The target is host factor-I protein (Hfq), with this sequence: MKYMHMFFDSILMYLEHYEMPCTFVLSNGKPLKGKVVGRDKYMIYVETEEKQHFLFKSNVMDVIPNEKIDLKTAKESVKNHLSKKTRSGI
The starting binder is a nanobody, numbered sequentially from its first residue: DVQLQESGGGLVQAGGSLRLSCAASGSTDSIISIGWWRQAPGKEREFVARIGYMGSIELADSVKGRFTISIDSAENTLALQMNRLKPEDTAVYYCFAGALGLYWGQGTQVTVSS
Every structure and every effect on binding described here is a computational prediction, not a laboratory observation.

What happens when three neighbours in the first binding loop (CDR1) change together: Thr28 to Met, Asp29 to Ala and Ile31 to Asp? In the starting design, Thr28 only grazes the target's Met1. Asp29 packs against Phe7 and forms a salt bridge with Lys75, while Ile31 sits against Met1 and Met4 and shares a backbone-to-backbone hydrogen bond with His5. The mutant is predicted to be very harmful, and the model no longer places the loop reliably. Ala cannot keep the salt bridge and Asp brings charge to an oily spot, but the trial cannot say which replacement matters most. The starting design remains the best design so far.

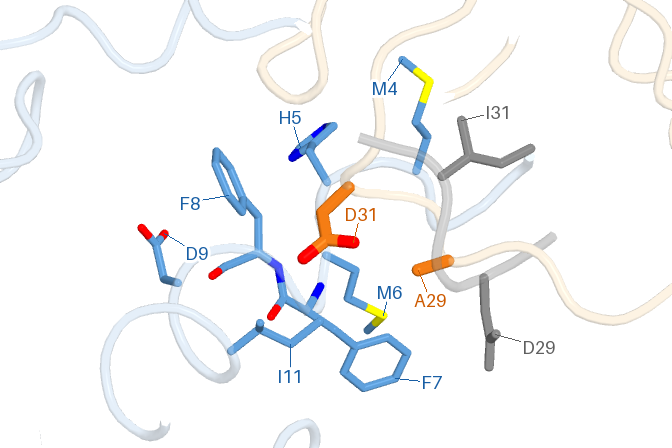
Asp29 to Ala and Ile31 to Asp, with the old side chains in gray, the new ones in orange and target residues including Met4, His5 and Phe7 in blue; the mutant is laid onto the earlier design's pose. Only one of the repeated predictions is pictured each time, with dashes for its possible hydrogen bonds; the text counts only contacts that most of the models share.

Can the third binding loop (CDR3) take Gly98 to Arg, Gly101 to Ser and Leu102 to Trp? Gly98 brushes the target's Met61 and Asp62, Gly101 gives a backbone hydrogen bond to Asp62, and Leu102 packs against Asp62. By the score, this mutant is far inferior, with no dependable interface left to inspect. All three replacements add bulk, which may be too much for a closely fitted loop, though their separate effects are unknown. The best design so far is unchanged.

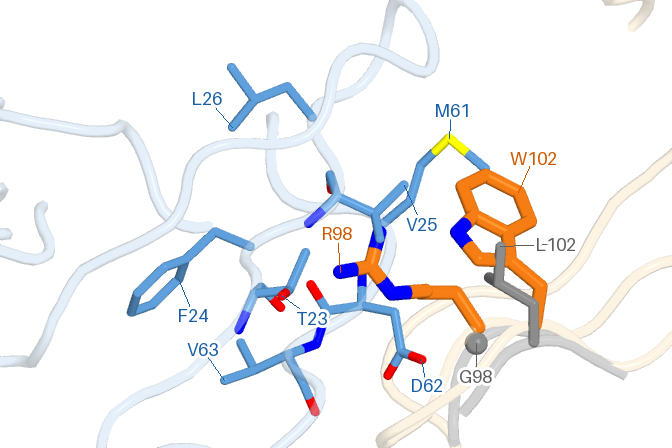
Gly98 to Arg and Leu102 to Trp near Met61, Asp62 and Val63, with the mutant laid onto the earlier design's pose.

What does Gly98 to Asn do on its own? The glycine has no side chain and makes only glancing contact with Met61 and Asp62. Predicted affinity is much lower, and the modelled pose cannot be trusted. This single replacement is enough to cause the drop; a likely reason is that there is little room here for a side chain. The mutant is not carried forward.

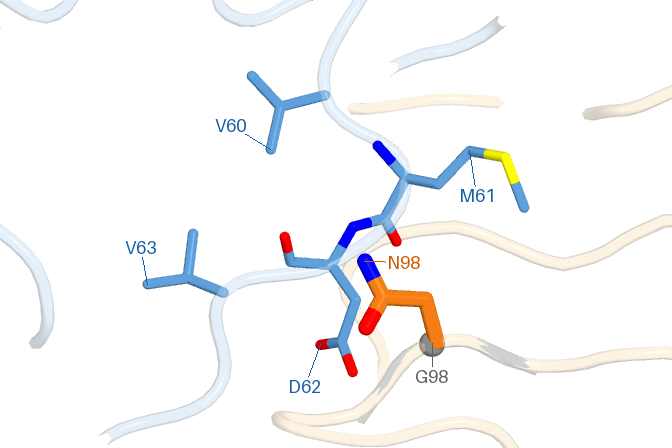
Gly98 to Asn beside Val60, Met61, Asp62 and Val63, with the mutant laid onto the earlier design's pose.

How does the interface respond to Ser33 to Leu in CDR1, together with Arg50 to Thr and Tyr53 to Glu in the second binding loop (CDR2)? Ser33 and Arg50 both pack on Met61, and their side chains hydrogen-bond to the target's backbone, at Met61 and Ser58 respectively. Tyr53 covers His5, Phe8, Asp9 and Lys57, with a hydrogen bond to Asp9. The modelled interface deteriorates severely, to the point where no placement is convincing. Leu cannot replace the serine's side-chain hydrogen bond, but the other two replacements may matter as much. The starting design is still the one to beat.

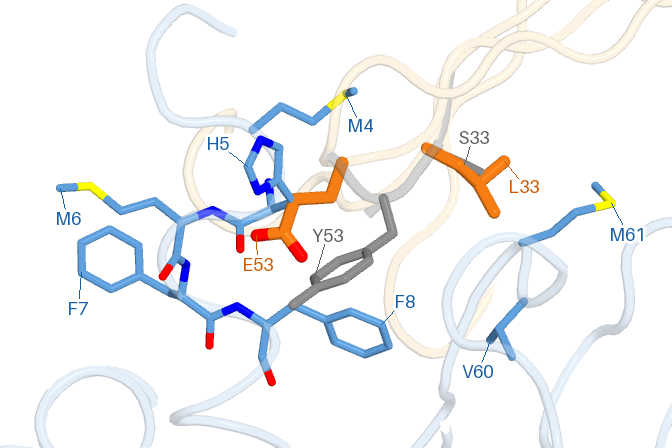
Ser33 to Leu and Tyr53 to Glu near His5, Phe8 and Met61, with the mutant laid onto the earlier design's pose.

Is Ser30 to Val, in CDR1, a good exchange? The serine only skims Leu71 and Lys75 of the target. The replacement is predicted to be helpful, and the mutant becomes the best design so far. Val30 now packs against Ile11, although Ile31 loses its contact with Met1. A small oily side chain probably suits this oily neighbour better than a polar one.

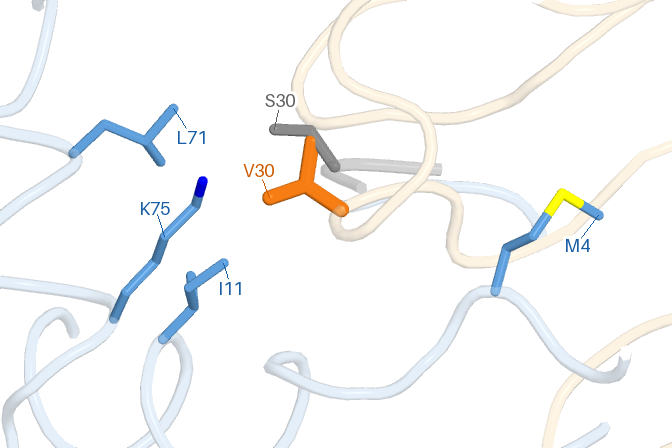
Ser30 to Val, shown with Met4, Ile11, Leu71 and Lys75.

What if Leu102, near the end of CDR3, becomes Arg? The leucine packs on Asp62. This mutant is superior by the score and becomes the new best design so far. Arg102 touches Val25, Asp62 and Ile64 only lightly. Elsewhere, Ile31 regains Met1 and Ile32 gains Met61, while Tyr53 loses its hydrogen bond to Asp9 and Leu100 its contact with Pro65. The positive charge near Asp62 may account for some of the gain.

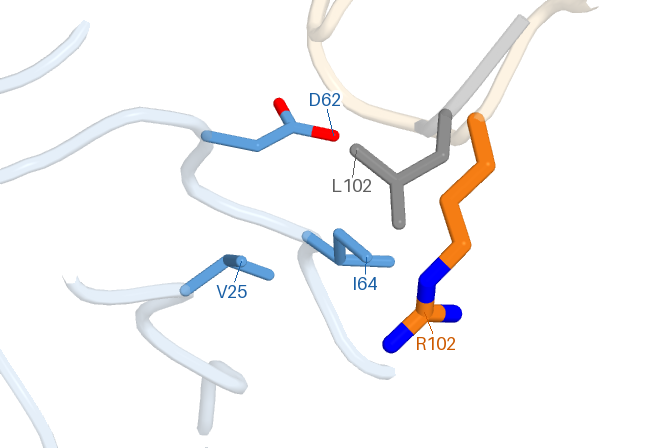
Leu102 to Arg, shown with Val25, Asp62 and Ile64.

Do three subtle changes add up: Ile31 to Leu, Tyr53 to Phe and Leu100 to Tyr? Ile31 packs on Met1 and Met4 and keeps its backbone bond with His5. Tyr53 now hydrogen-bonds to His5 through its own backbone and packs on His5, Phe8 and Lys57. Leu100, in CDR3, rests on Ile11 and makes a backbone hydrogen bond to Asp62. Together the replacements are predicted to be very harmful, with no reliable pose. Since every new side chain is still largely oily or aromatic, chemistry alone offers no obvious culprit. The best design so far stays in place.

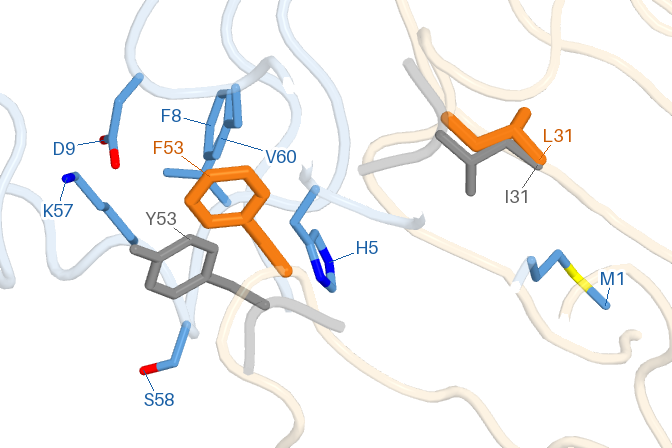
Ile31 to Leu and Tyr53 to Phe near Met1, His5, Phe8 and Lys57, with the mutant laid onto the earlier design's pose.

What about Tyr53 to Phe and Leu100 to Tyr again, this time with Glu58 to Gln in CDR2 and Ile31 left alone? Glu58 merely brushes Ser27 of the target; the other two have the contacts just described. Predicted affinity is again much lower, yet here the model does hold a pose. Gln58 gains a side-chain hydrogen bond to Ser27's backbone, and Tyr100 spreads over Phe8, Ile11, Val63 and Leu71. Against that, Phe53 loses the backbone bond to His5, Val30 leaves Ile11 and Ile31 leaves Met1. These losses hardly seem to explain so large a drop. The mutant is set aside.

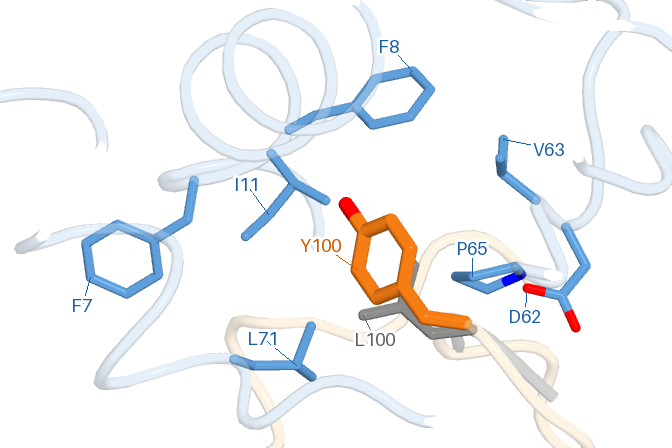
Leu100 to Tyr in the triple mutant, shown with Phe8, Ile11, Val63 and Leu71.

And Leu100 to Tyr by itself? The leucine packs on Ile11 and bonds to Asp62 through its backbone. Alone, the replacement is predicted to be harmless, with no real change in either direction. Tyr100 keeps both interactions and adds Val63, as a larger aromatic side chain plausibly can. With nothing clearly gained, the best design so far keeps its leucine.

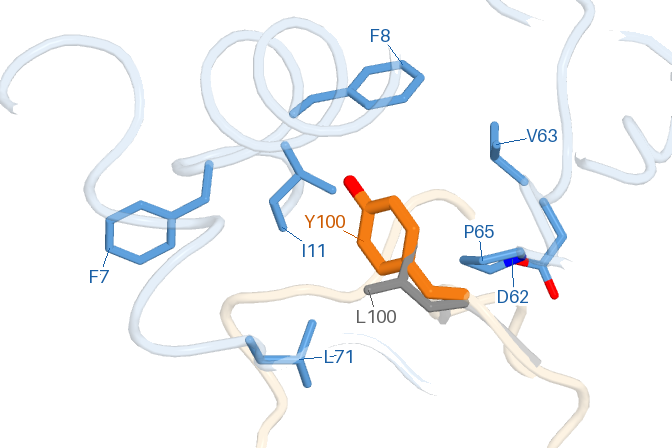
Leu100 to Tyr as a single replacement, shown with Ile11, Asp62 and Val63.

How much depends on Ile32, in CDR1, if it becomes Thr? The isoleucine packs on Phe8, Met61, Asp62 and Val63, and its backbone hydrogen-bonds to His5. The mutant is far inferior by the score, and its modelled interface is no longer dependable. Thr is smaller and more polar, which probably suits this largely oily patch poorly. The best design so far does not change.

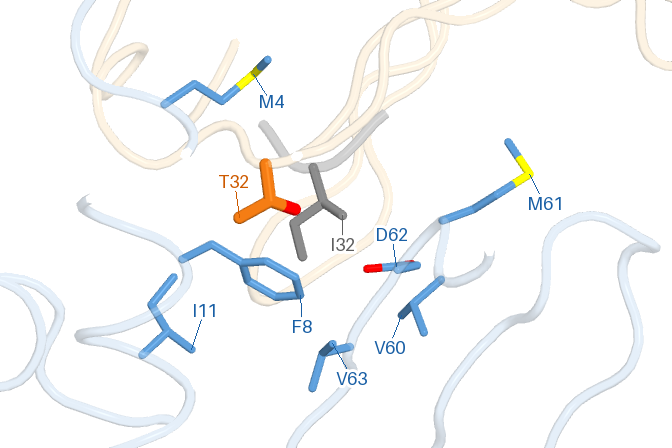
Ile32 to Thr, shown with Phe8, Met61, Asp62 and Val63.

Would Gly98 accept Ser, one of the smallest side chains? The glycine still only grazes Met61 and Asp62. The replacement is predicted to be very harmful, and the pose is lost from confidence. Even this small addition seems to be too much, in line with a lack of space. The glycine stays.

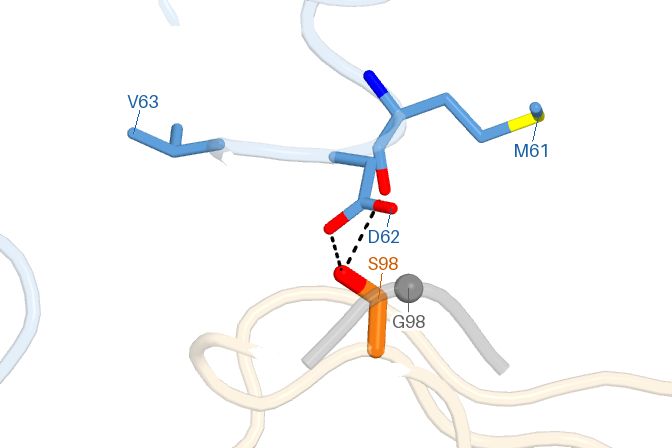
Gly98 to Ser, shown with Met61, Asp62 and Val63.

Position 30 now holds Val, packed on Ile11; what does Val30 to Asp do? Lys75 lies close by, so a negative charge might look attractive. Instead, the modelled interface deteriorates badly and no pose is credible. Placing a charge against Ile11 is a likely cost, one that the uncharged serine of the starting design did not carry. Val30 is kept.

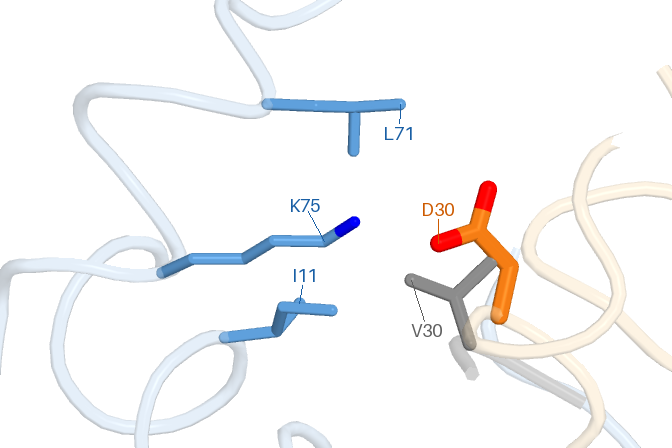
Val30 to Asp, shown with Ile11, Leu71 and Lys75.

Can an aromatic ring do the job at position 102, with Arg102 to Phe? The arginine lightly touches Val25, Asp62 and Ile64. The mutant is inferior by the score, though not drastically. Phe102 actually packs more firmly on Val25 and Ile64, and Arg50 gains Ser27, while Ile31 loses Met1. The added contact does not explain the decline, but losing a positive charge near Asp62 might. Arg102 remains in the best design so far.

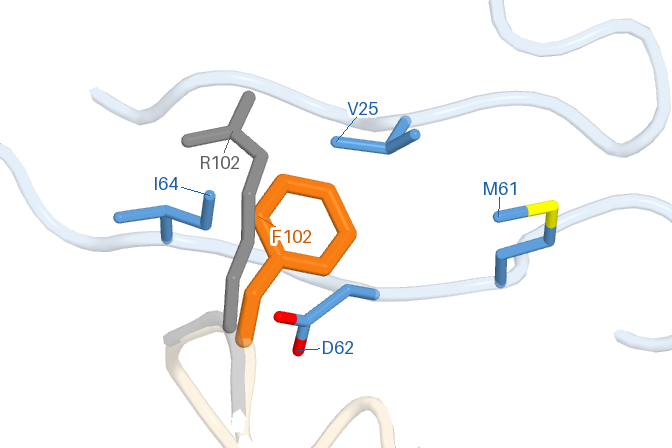
Arg102 to Phe, shown with Val25, Met61, Asp62 and Ile64.

What if Leu100 to Tyr joins Glu58 to Gln and Met54 to Ala, with Tyr53 untouched? Met54, in CDR2, just brushes His5, Glu58 does the same to Ser27, and Leu100 has its usual contacts with Ile11 and Asp62. The combination is predicted to be helpful and becomes the best design so far. Ala54 touches His5 as lightly as before, Gln58 gains a side-chain hydrogen bond to Ser27's backbone, and Tyr100 adds Val63. Val30 also reaches Lys75. Tyr100 alone made no real difference, so the benefit probably needs one or both of the other replacements, but which one is not resolved.

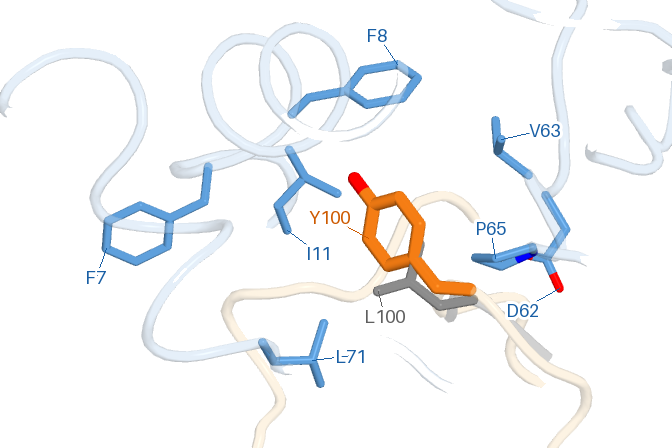
Leu100 to Tyr in the triple mutant with Met54 to Ala and Glu58 to Gln, shown with Ile11, Asp62 and Val63.

Does Tyr53 need its hydroxyl group, or will Phe serve? In this design, the tyrosine packs on His5, Phe8 and Lys57 and hydrogen-bonds to His5 through its backbone. On its own, Tyr53 to Phe is predicted to be harmful. Phe53 keeps all the packing but loses the backbone bond. Around it, Gln58 and Arg50 lose their hydrogen bonds to Ser27's backbone and Ile34 leaves Met4, though Arg50 finds new bonds to Ser27 and to Ser58's backbone and Tyr100 gains Leu71. The more polar tyrosine seems to suit this mixed surface better. It stays.

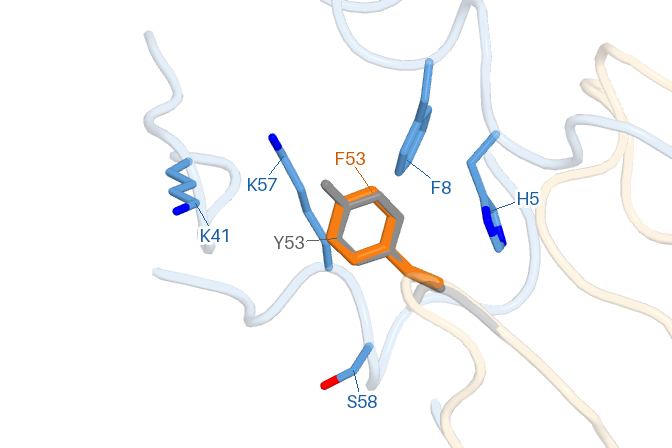
Tyr53 to Phe, shown with His5, Phe8, Lys41 and Lys57.

What follows from Ser27 to Gly, Ile31 to Leu and Tyr53 to Phe in one mutant? Ser27, in CDR1, has no lasting contact with the target. Ile31 packs on Met4 and pairs with His5 through the backbone, and Tyr53 is as before. Predicted affinity is much lower, with no pose to rely on. Tyr53 to Phe alone was less damaging, so the other replacements probably contribute, though the trial does not separate them. The best design so far holds.

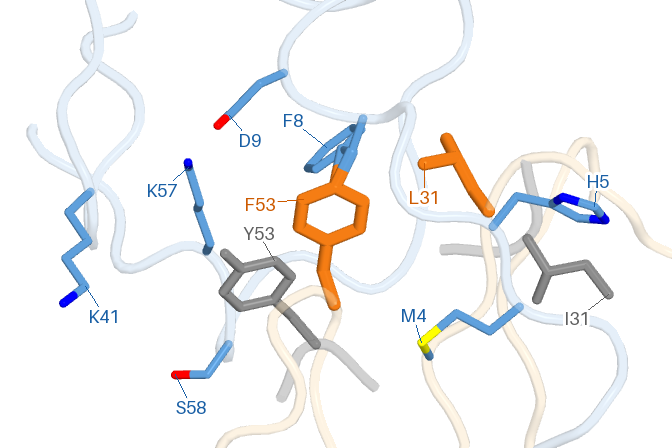
Ile31 to Leu and Tyr53 to Phe, shown with Met4, His5, Phe8 and Lys57.

How much side chain does position 34 need, if Ile34 becomes Ala? This CDR1 isoleucine packs on Met1 and Met4. The single replacement is predicted to be very harmful, and the model loses its confident placement. Ala is still oily but much smaller, so lost bulk against the two methionines is the likely reason. Ile34 is retained.

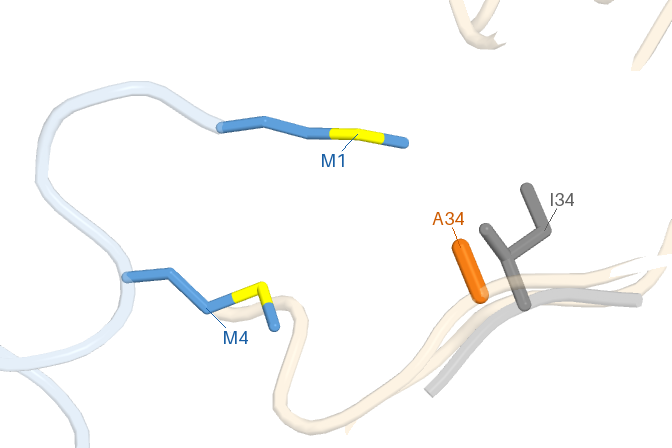
Ile34 to Ala, shown with Met1 and Met4.

Could Gly98 to Gln bring something useful, with a longer polar side chain beside Met61 and Asp62? The glycine touches both only faintly. The mutant is far inferior by the score, again without a trustworthy pose. As with Asn and Ser, the side chain probably has nowhere to go. The best design so far is unchanged.

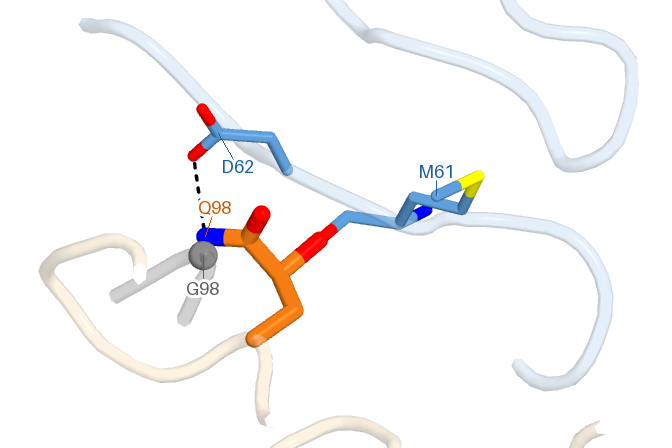
Gly98 to Gln, shown with Met61 and Asp62.

The overall best is therefore the mutant that brought in Ala54, Gln58 and Tyr100, on top of Val30 and Arg102. It is predicted to be far superior to the starting design, with a confidently modelled interface: DVQLQESGGGLVQAGGSLRLSCAASGSTDVIISIGWWRQAPGKEREFVARIGYAGSIQLADSVKGRFTISIDSAENTLALQMNRLKPEDTAVYYCFAGAYGRYWGQGTQVTVSS

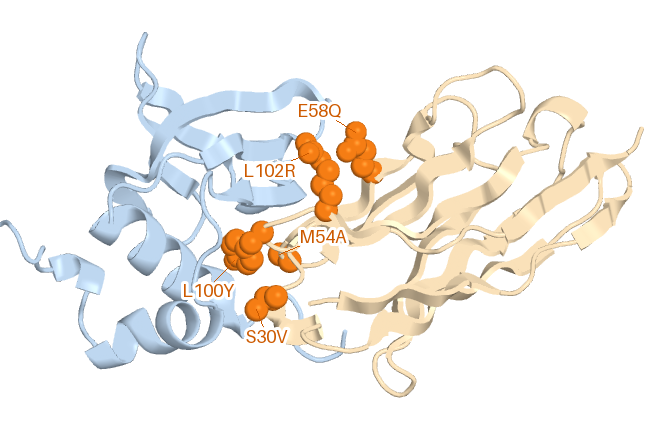
The whole final complex, with the target in pale blue, the binder in pale orange and the side chains that differ from the start as orange spheres.

What does this target want from a binder? The predictions favor oily side chains in CDR1 against its oily surface. Ile32 and Ile34 should keep their bulk: Thr and Ala, respectively, are costly there. Ile31 looks worth keeping too, though it was only ever changed alongside other residues. At position 30, Val is favored over Ser, and Asp is best avoided, even with Lys75 nearby.

CDR2 calls for more polar character. Tyr53 is favored over Phe, and Glu fares badly there in a combination. Gln58 can hydrogen-bond to Ser27's backbone, but its own share of the improvement is unproven, as is that of Ala54. Asp29, Ser33 and Arg50 make convincing polar contacts in the model, yet were changed only in groups, so keeping them is a cautious choice rather than a tested rule.

In CDR3, the clearest warning is Gly98: Asn, Ser and Gln each fail in the predictions, and Arg fails in a combination, so leave it bare. Position 100 accepts either Leu or Tyr. Position 102, near Asp62, favors a positively charged Arg over Leu or Phe, a reminder that more contact does not always mean a better predicted interface.